Designing a minibinder against a putative Corynebacterium transcriptional regulator

The site on this putative transcriptional regulator from Corynebacterium poses two chemical problems. Its N-terminal strand presents backbone groups that need hydrogen-bond partners, while the surrounding nonpolar side chains, interspersed with charged ones, need covering. Every structure here is a model, and every verdict on binding comes from a calculation rather than a measurement.

Target sequence: MLLVIDPANTKPIYQQIIDQVVIRIAEGSLKTGDHLPVAKDLAAALGINRNTVLQAYRHLRDSGVIELRRSRGAIVLAPQTPNATVPASVEKLIDALTTACNDHAISAETVINELRKRGLT

Starting 65-residue binder: SLEEIVEEARRVIREALRSGRPITVVIMADPSGGEPKLFSLKLDKSSTEEEILRELEEKVERLAQ

The two are predicted to dock like this:
């Protein structure tokens, strides 16, 4: 896995870590059961405060993406069995919709209401 | 694969050097399925493409031992 941190980016460093972990999982280059490094080691490699890495790891844990170990390392969790909840073809459409709505600042409430008008129950 | 990761790293490094961005690149590799091995490449204003790409190659080769 490749991690690229740009201190001049408008995103905080902890958010850059979160976003790139999520992307690598979505791509399949970071898989269920894979290890993320101990926070101390990643912080040393990046030249940043350990608490910045821990902030990212805690967010990923709270989102159900990783299990945070006592050693301050992490294990990628299985995606919920429920790819069966949303078929891949539907998932692709939801991703595109989410991106477009975020780009145009359209609220989830607005999207839900529009979907219900069109017969989604 | 490690080869795909390394190719992506080369592309990112070249782009960062052209734009003058002081990025840090970390490669996480798991050659044995356990704790990942880490190595980093830090770009600064004095970094050259030849210097950084040579360092990348050396660190990748060391991992392949």

The binder's first strand pairs through Thr24, Val26 and Met28 with the backbone of target Ile5, Leu3 and Met1. Its first helix covers target Met1, Leu2 and Val4, while a loop and second strand reach target His35 to Pro37, Asp41 and Ala45. All mutations are in the binder, and each design is compared with its parent, the best design so far.

1. The I5T, M28P variant shows a large predicted loss in affinity. On the helix, Thr5 touches target Leu2 instead of Met1. On the first strand, Pro28 still meets target Met1 but loses the backbone hydrogen bond to it and the contact with target Pro37. Proline has no amide hydrogen to donate, which probably damages the strand pairing.

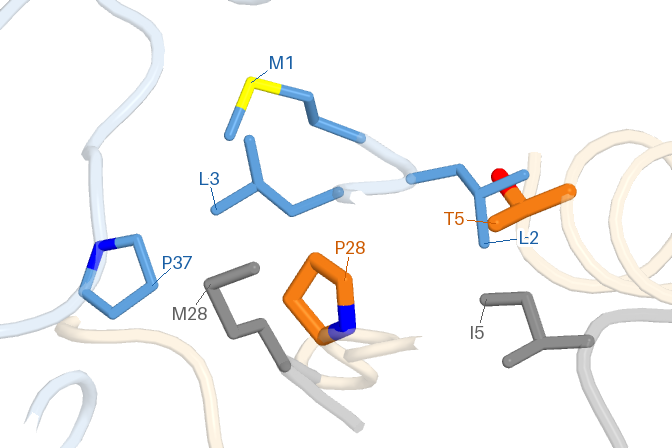
M28P and I5T near target Met1, Leu2, Leu3 and Pro37, with old side chains gray, new ones orange and target residues blue. Here and below, any dashes link polar atoms that lie close in one sampled model; some don't hold up in repeat predictions, and the text doesn't count them.

2. Against the parent, V25W, M28I, E35Q and P36T are predicted to make a much poorer binder. Trp25 keeps target Val4 but loses Leu2, and neighboring Ile23 and Ile27 also lose contacts, suggesting that the indole is too bulky. Ile28 retains the backbone bond, although its packing, like that of Thr36, narrows to target Pro37. Gln35 makes no lasting contact.

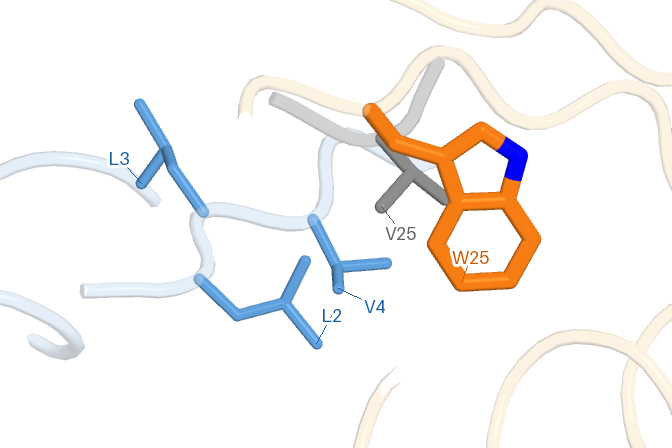
V25W beside target Leu2, Leu3 and Val4.

3. Introducing E8D, T24K, L38E and K42L greatly weakens modelled binding. No reliable bound arrangement emerges, so the new contacts are unknown. In the parent, Thr24 lies against target Leu46 and Leu38 against target Pro37 and Asp41. Charges may suit these strand positions poorly, particularly a glutamate facing an aspartate.

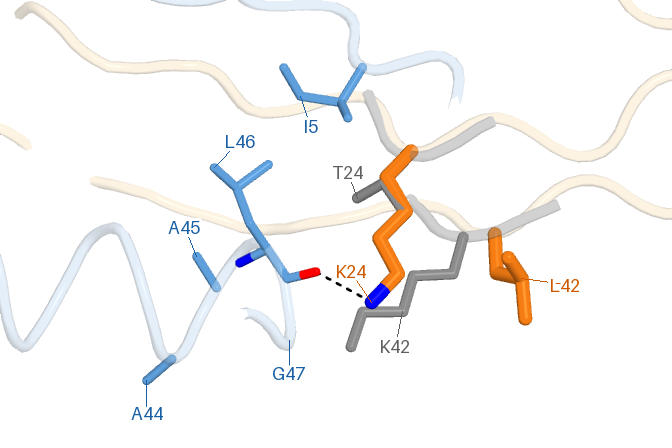
T24K and K42L with target Ile5 and Ala44 to Gly47.

4. In the calculations, M28I with D30N strengthens binding. Ile28 preserves methionine's backbone bond and its packing on target Met1 and Pro37. In the loop, Asp30 had no stable contact, whereas Asn30 rests on target Asp34 and His35 and hydrogen-bonds to the His35 backbone. A neutral amide plausibly approaches Asp34 more easily than a carboxylate, though neither mutation is tested alone. This design becomes the parent.

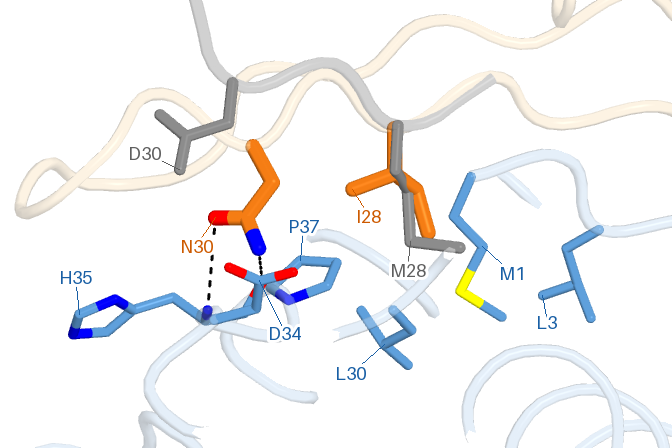
M28I and D30N among target Met1, Asp34, His35 and Pro37.

5. Combining I27S and S40G brings a steep drop in predicted affinity. Ser27 only grazes target Leu2, which isoleucine covered. On the second strand, Gly40 gives up serine's hydrogen bond to the target Ala45 backbone and most of its packing there. Both mutations also remove branching or rigidity that may support the binder's sheet.

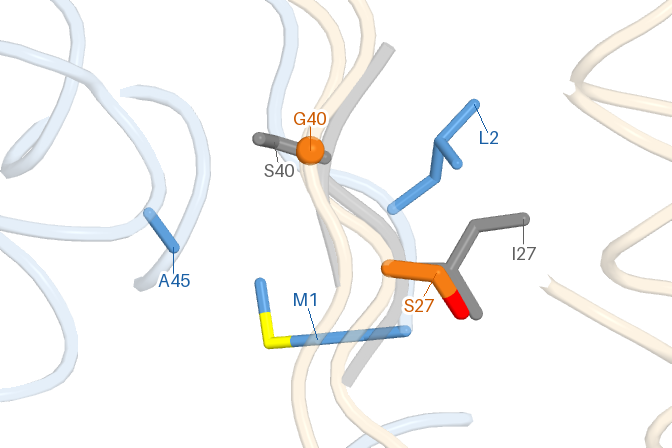
I27S and S40G facing target Met1, Leu2 and Ala45.

6. E8T and G34A are expected to leave the binder about as good as its parent. Thr8 keeps the helix against target Leu2 but forfeits the salt bridge to target Arg24, and binder Val25 slips off Leu2. Ala34, like glycine, only brushes target His35. The salt bridge therefore appears dispensable, and the parent is retained.

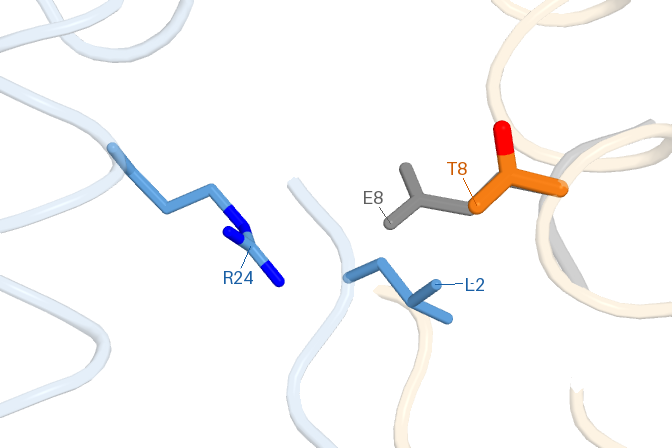
E8T near target Leu2 and Arg24.

7. Placing I27K and E35Y in the binder sharply weakens predicted binding. Tyr35 replaces an acid close to target Asp41, hydrogen-bonds to that residue and the target Val38 backbone, and packs on target Pro37. Lys27 reaches target Met1 as well as Leu2, while binder Ile5 loses Met1 and other packing shifts. The cost of a charge among nonpolar side chains may outweigh the new contacts.

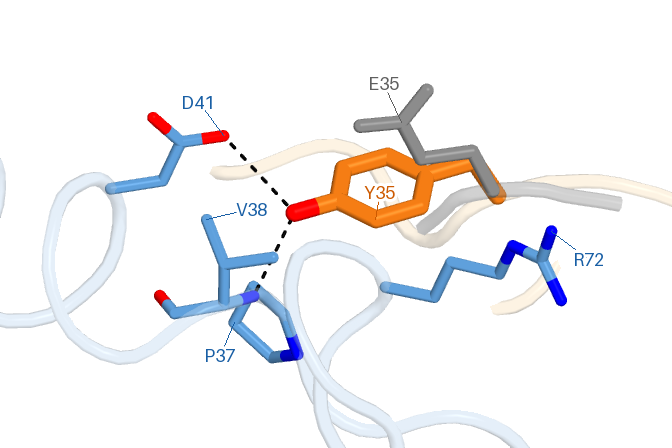
E35Y with target Pro37, Val38, Asp41 and Arg72.

8. The computation finds essentially no change in binding for V25I with E35Q. Ile25 sits only loosely against target Leu2, which valine packed on. Gln35 removes the like charge near target Asp41 but scarcely touches the target. Either both effects are small or they cancel.

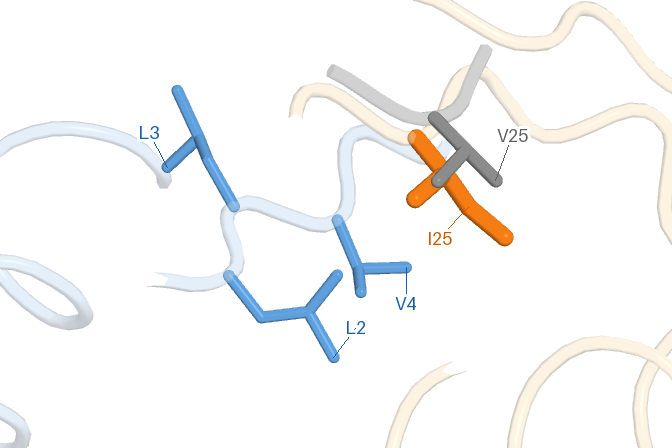
V25I alongside target Leu2, Leu3 and Val4.

9. The variant carrying E8D, I27E, I28E and P36E suffers a large loss in predicted affinity. The model cannot place it confidently on the target. Three carboxylates replace side chains that covered target Met1, Leu2 and His35 to Pro37, and stripping water from these charges would probably be costly.

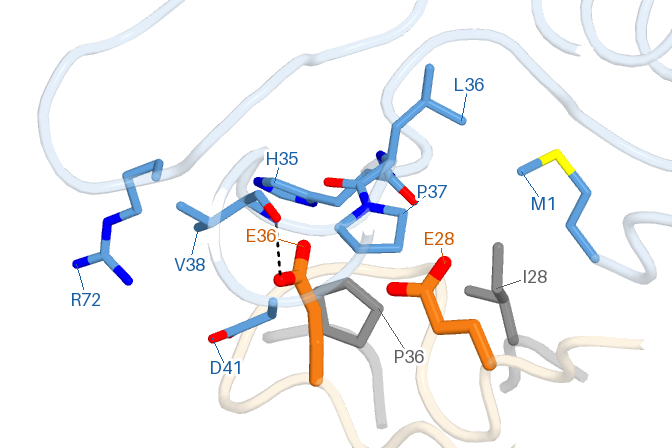
P36E and I28E with target Met1, His35 to Val38, Asp41 and Arg72.

10. Relative to the parent, I23T with P36A is predicted to give a poorer binder. Ile23 packed on target Val4 and Asp6, but the smaller, more polar Thr23 hardly reaches the target strand. Ala36 keeps all of proline's partners, target His35, Leu36 and Pro37, so position 23 is the likelier cause.

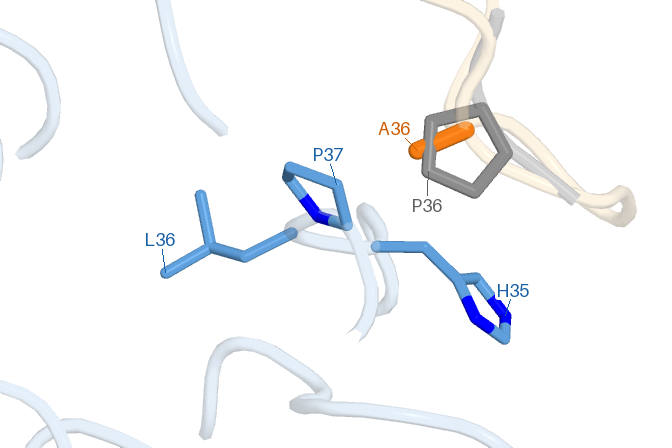
P36A against target His35, Leu36 and Pro37.

11. Together, E35R and S40Q weaken computed binding. Arg35 reverses the charge near target Asp41 but makes only glancing contact, with no salt bridge. Gln40 still packs on target Ala45 yet loses the hydrogen bond to its backbone. That bond disappears with glycine too, suggesting that serine's short hydroxyl side chain fits particularly well.

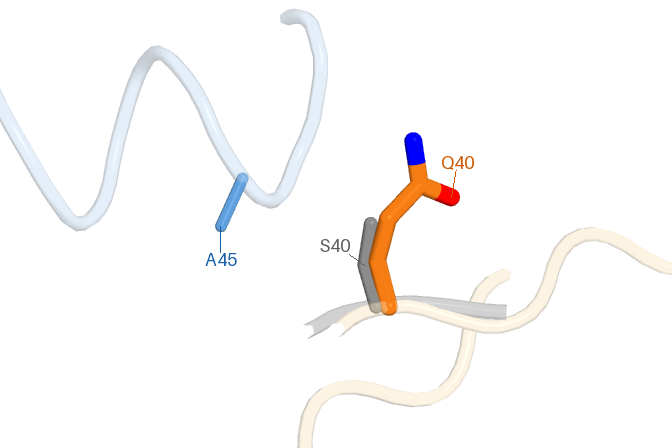
S40Q beside target Ala45.

12. The model predicts far weaker binding for E8D, I23L, G33A and L38A. Leu23 retains target Val4 and Asp6, and position 33 has little contact before or after. Asp8 loses the salt bridge and nearly all contact with target Leu2. Ala38 largely uncovers target Pro37, Asp41 and Ala45, while binder Thr24 leaves target Leu46. Since design 6 tolerates losing the salt bridge, reduced packing is the more plausible explanation.

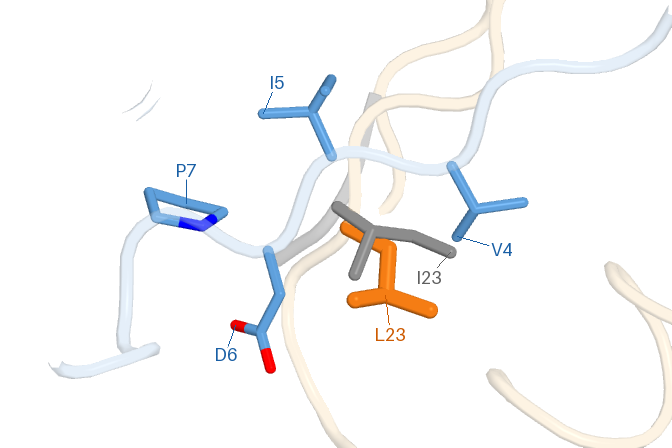
I23L near target Val4 to Pro7.

13. I28N with P36D lowers the predicted affinity. Asn28 keeps the backbone bond to target Met1 but no longer packs on it. Asp36 trades proline's packing for a hydrogen bond to the target Val38 backbone and brings a negative charge near target Asp41. The new polar contact apparently does not repay the lost nonpolar cover.

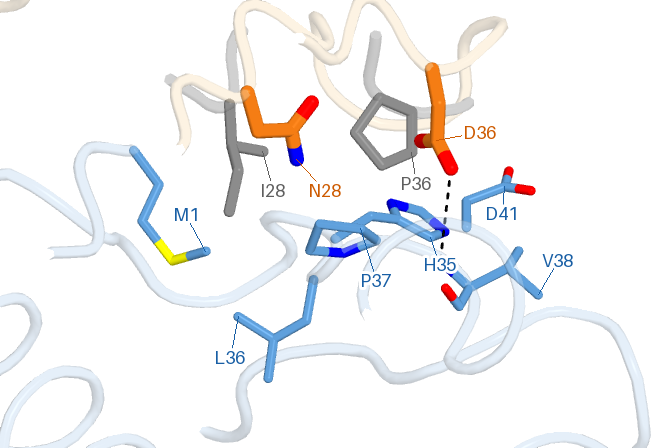
I28N and P36D with target Met1, His35 to Val38 and Asp41.

14. T24Y and I28F are expected to leave the binder much poorer than its parent. Both keep their backbone bonds and gain a partner, target Pro7 for Tyr24 and target Leu36 for Phe28. However, binder Ile23 loses target Val4 and binder Val25 loses target Leu2. The rings may displace the strand, though the contacts hardly explain so large a loss.

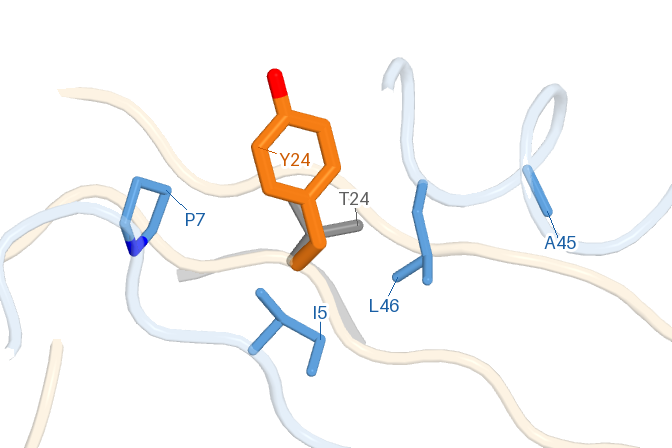
T24Y among target Ile5, Pro7, Ala45 and Leu46.

15. Substituting T24D and L38I weakens modelled binding. Asp24 holds the backbone bond to target Ile5 but loses threonine's packing on target Leu46. Ile38 keeps target Pro37 and Ala45 and exchanges Asp41 for Leu42, while binder Pro36 loses target Leu36. The carboxylate beside a leucine seems the greater liability.

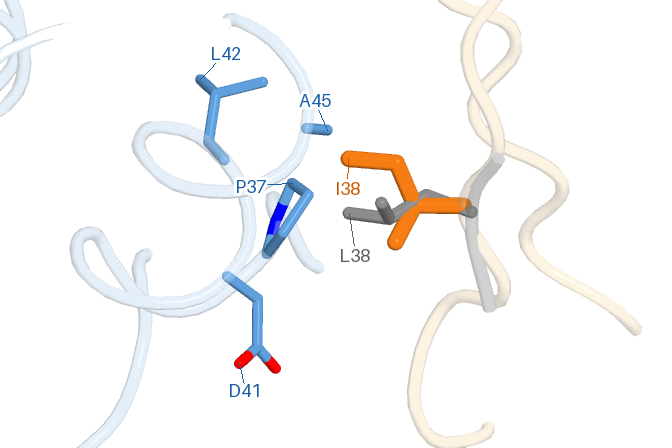
L38I facing target Pro37, Asp41, Leu42 and Ala45.

16. In the calculations, P22A, I27V, P36V and K42H together strengthen binding. Val36 covers target His35, Leu36 and Pro37 as proline did, and binder Glu35 no longer lies close to target Asp41. Val27 touches target Leu2 more lightly than isoleucine, while Ala22 and His42 remain peripheral. The contacts offer no clear explanation, and no single mutation can be credited. All four are kept.

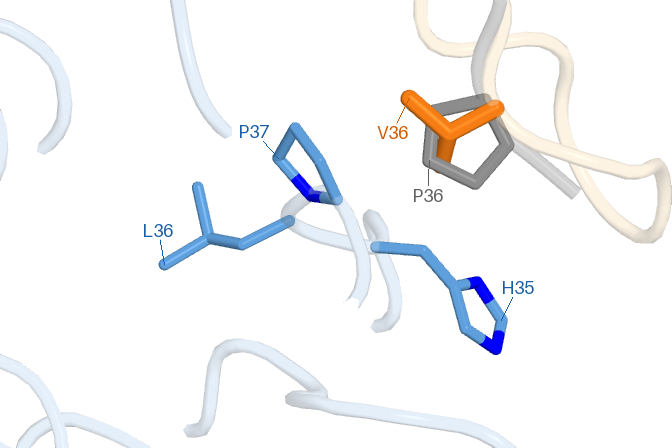
P36V against target His35, Leu36 and Pro37.

Design 16 is the best overall and is predicted to bind more strongly than the start, with a confidently modelled interface. It combines M28I and D30N with P22A, I27V, P36V and K42H.

Final sequence: SLEEIVEEARRVIREALRSGRAITVVVIANPSGGEVKLFSLHLDKSSTEEEILRELEEKVERLAQ

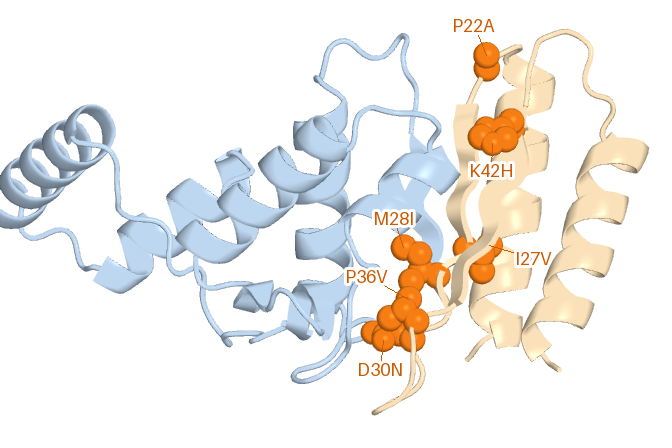
The final complex, with the target pale blue, the binder pale orange and side chains that differ from the start as orange spheres.

The predictions favor a binder that pairs its backbone at positions 24, 26 and 28 with target Ile5, Leu3 and Met1, and surrounds that pairing with modest aliphatic side chains. These include Ile5, Ala9, Val12, Ile23, Val25 and Val27 over the target's N-terminal strand, and Ile28, Val36 and Leu38 around target Pro37 and Asp41. Threonine at binder position 24 suits target Leu46, while Asn30 and Ser40 supply short hydrogen bonds to the backbone of target His35 and Ala45. The salt bridge from binder Glu8 appears optional, and relieving the like charge at binder position 35 shows no clear benefit of its own.

Because the mutations always come in groups, these preferences are inferences. The predictions argue against proline or aromatic rings in the middle of the pairing strand, charges at binder positions 24, 27, 28, 36 or 38, and replacements that strip the packing at 23 and 38 or the hydrogen bond at 40.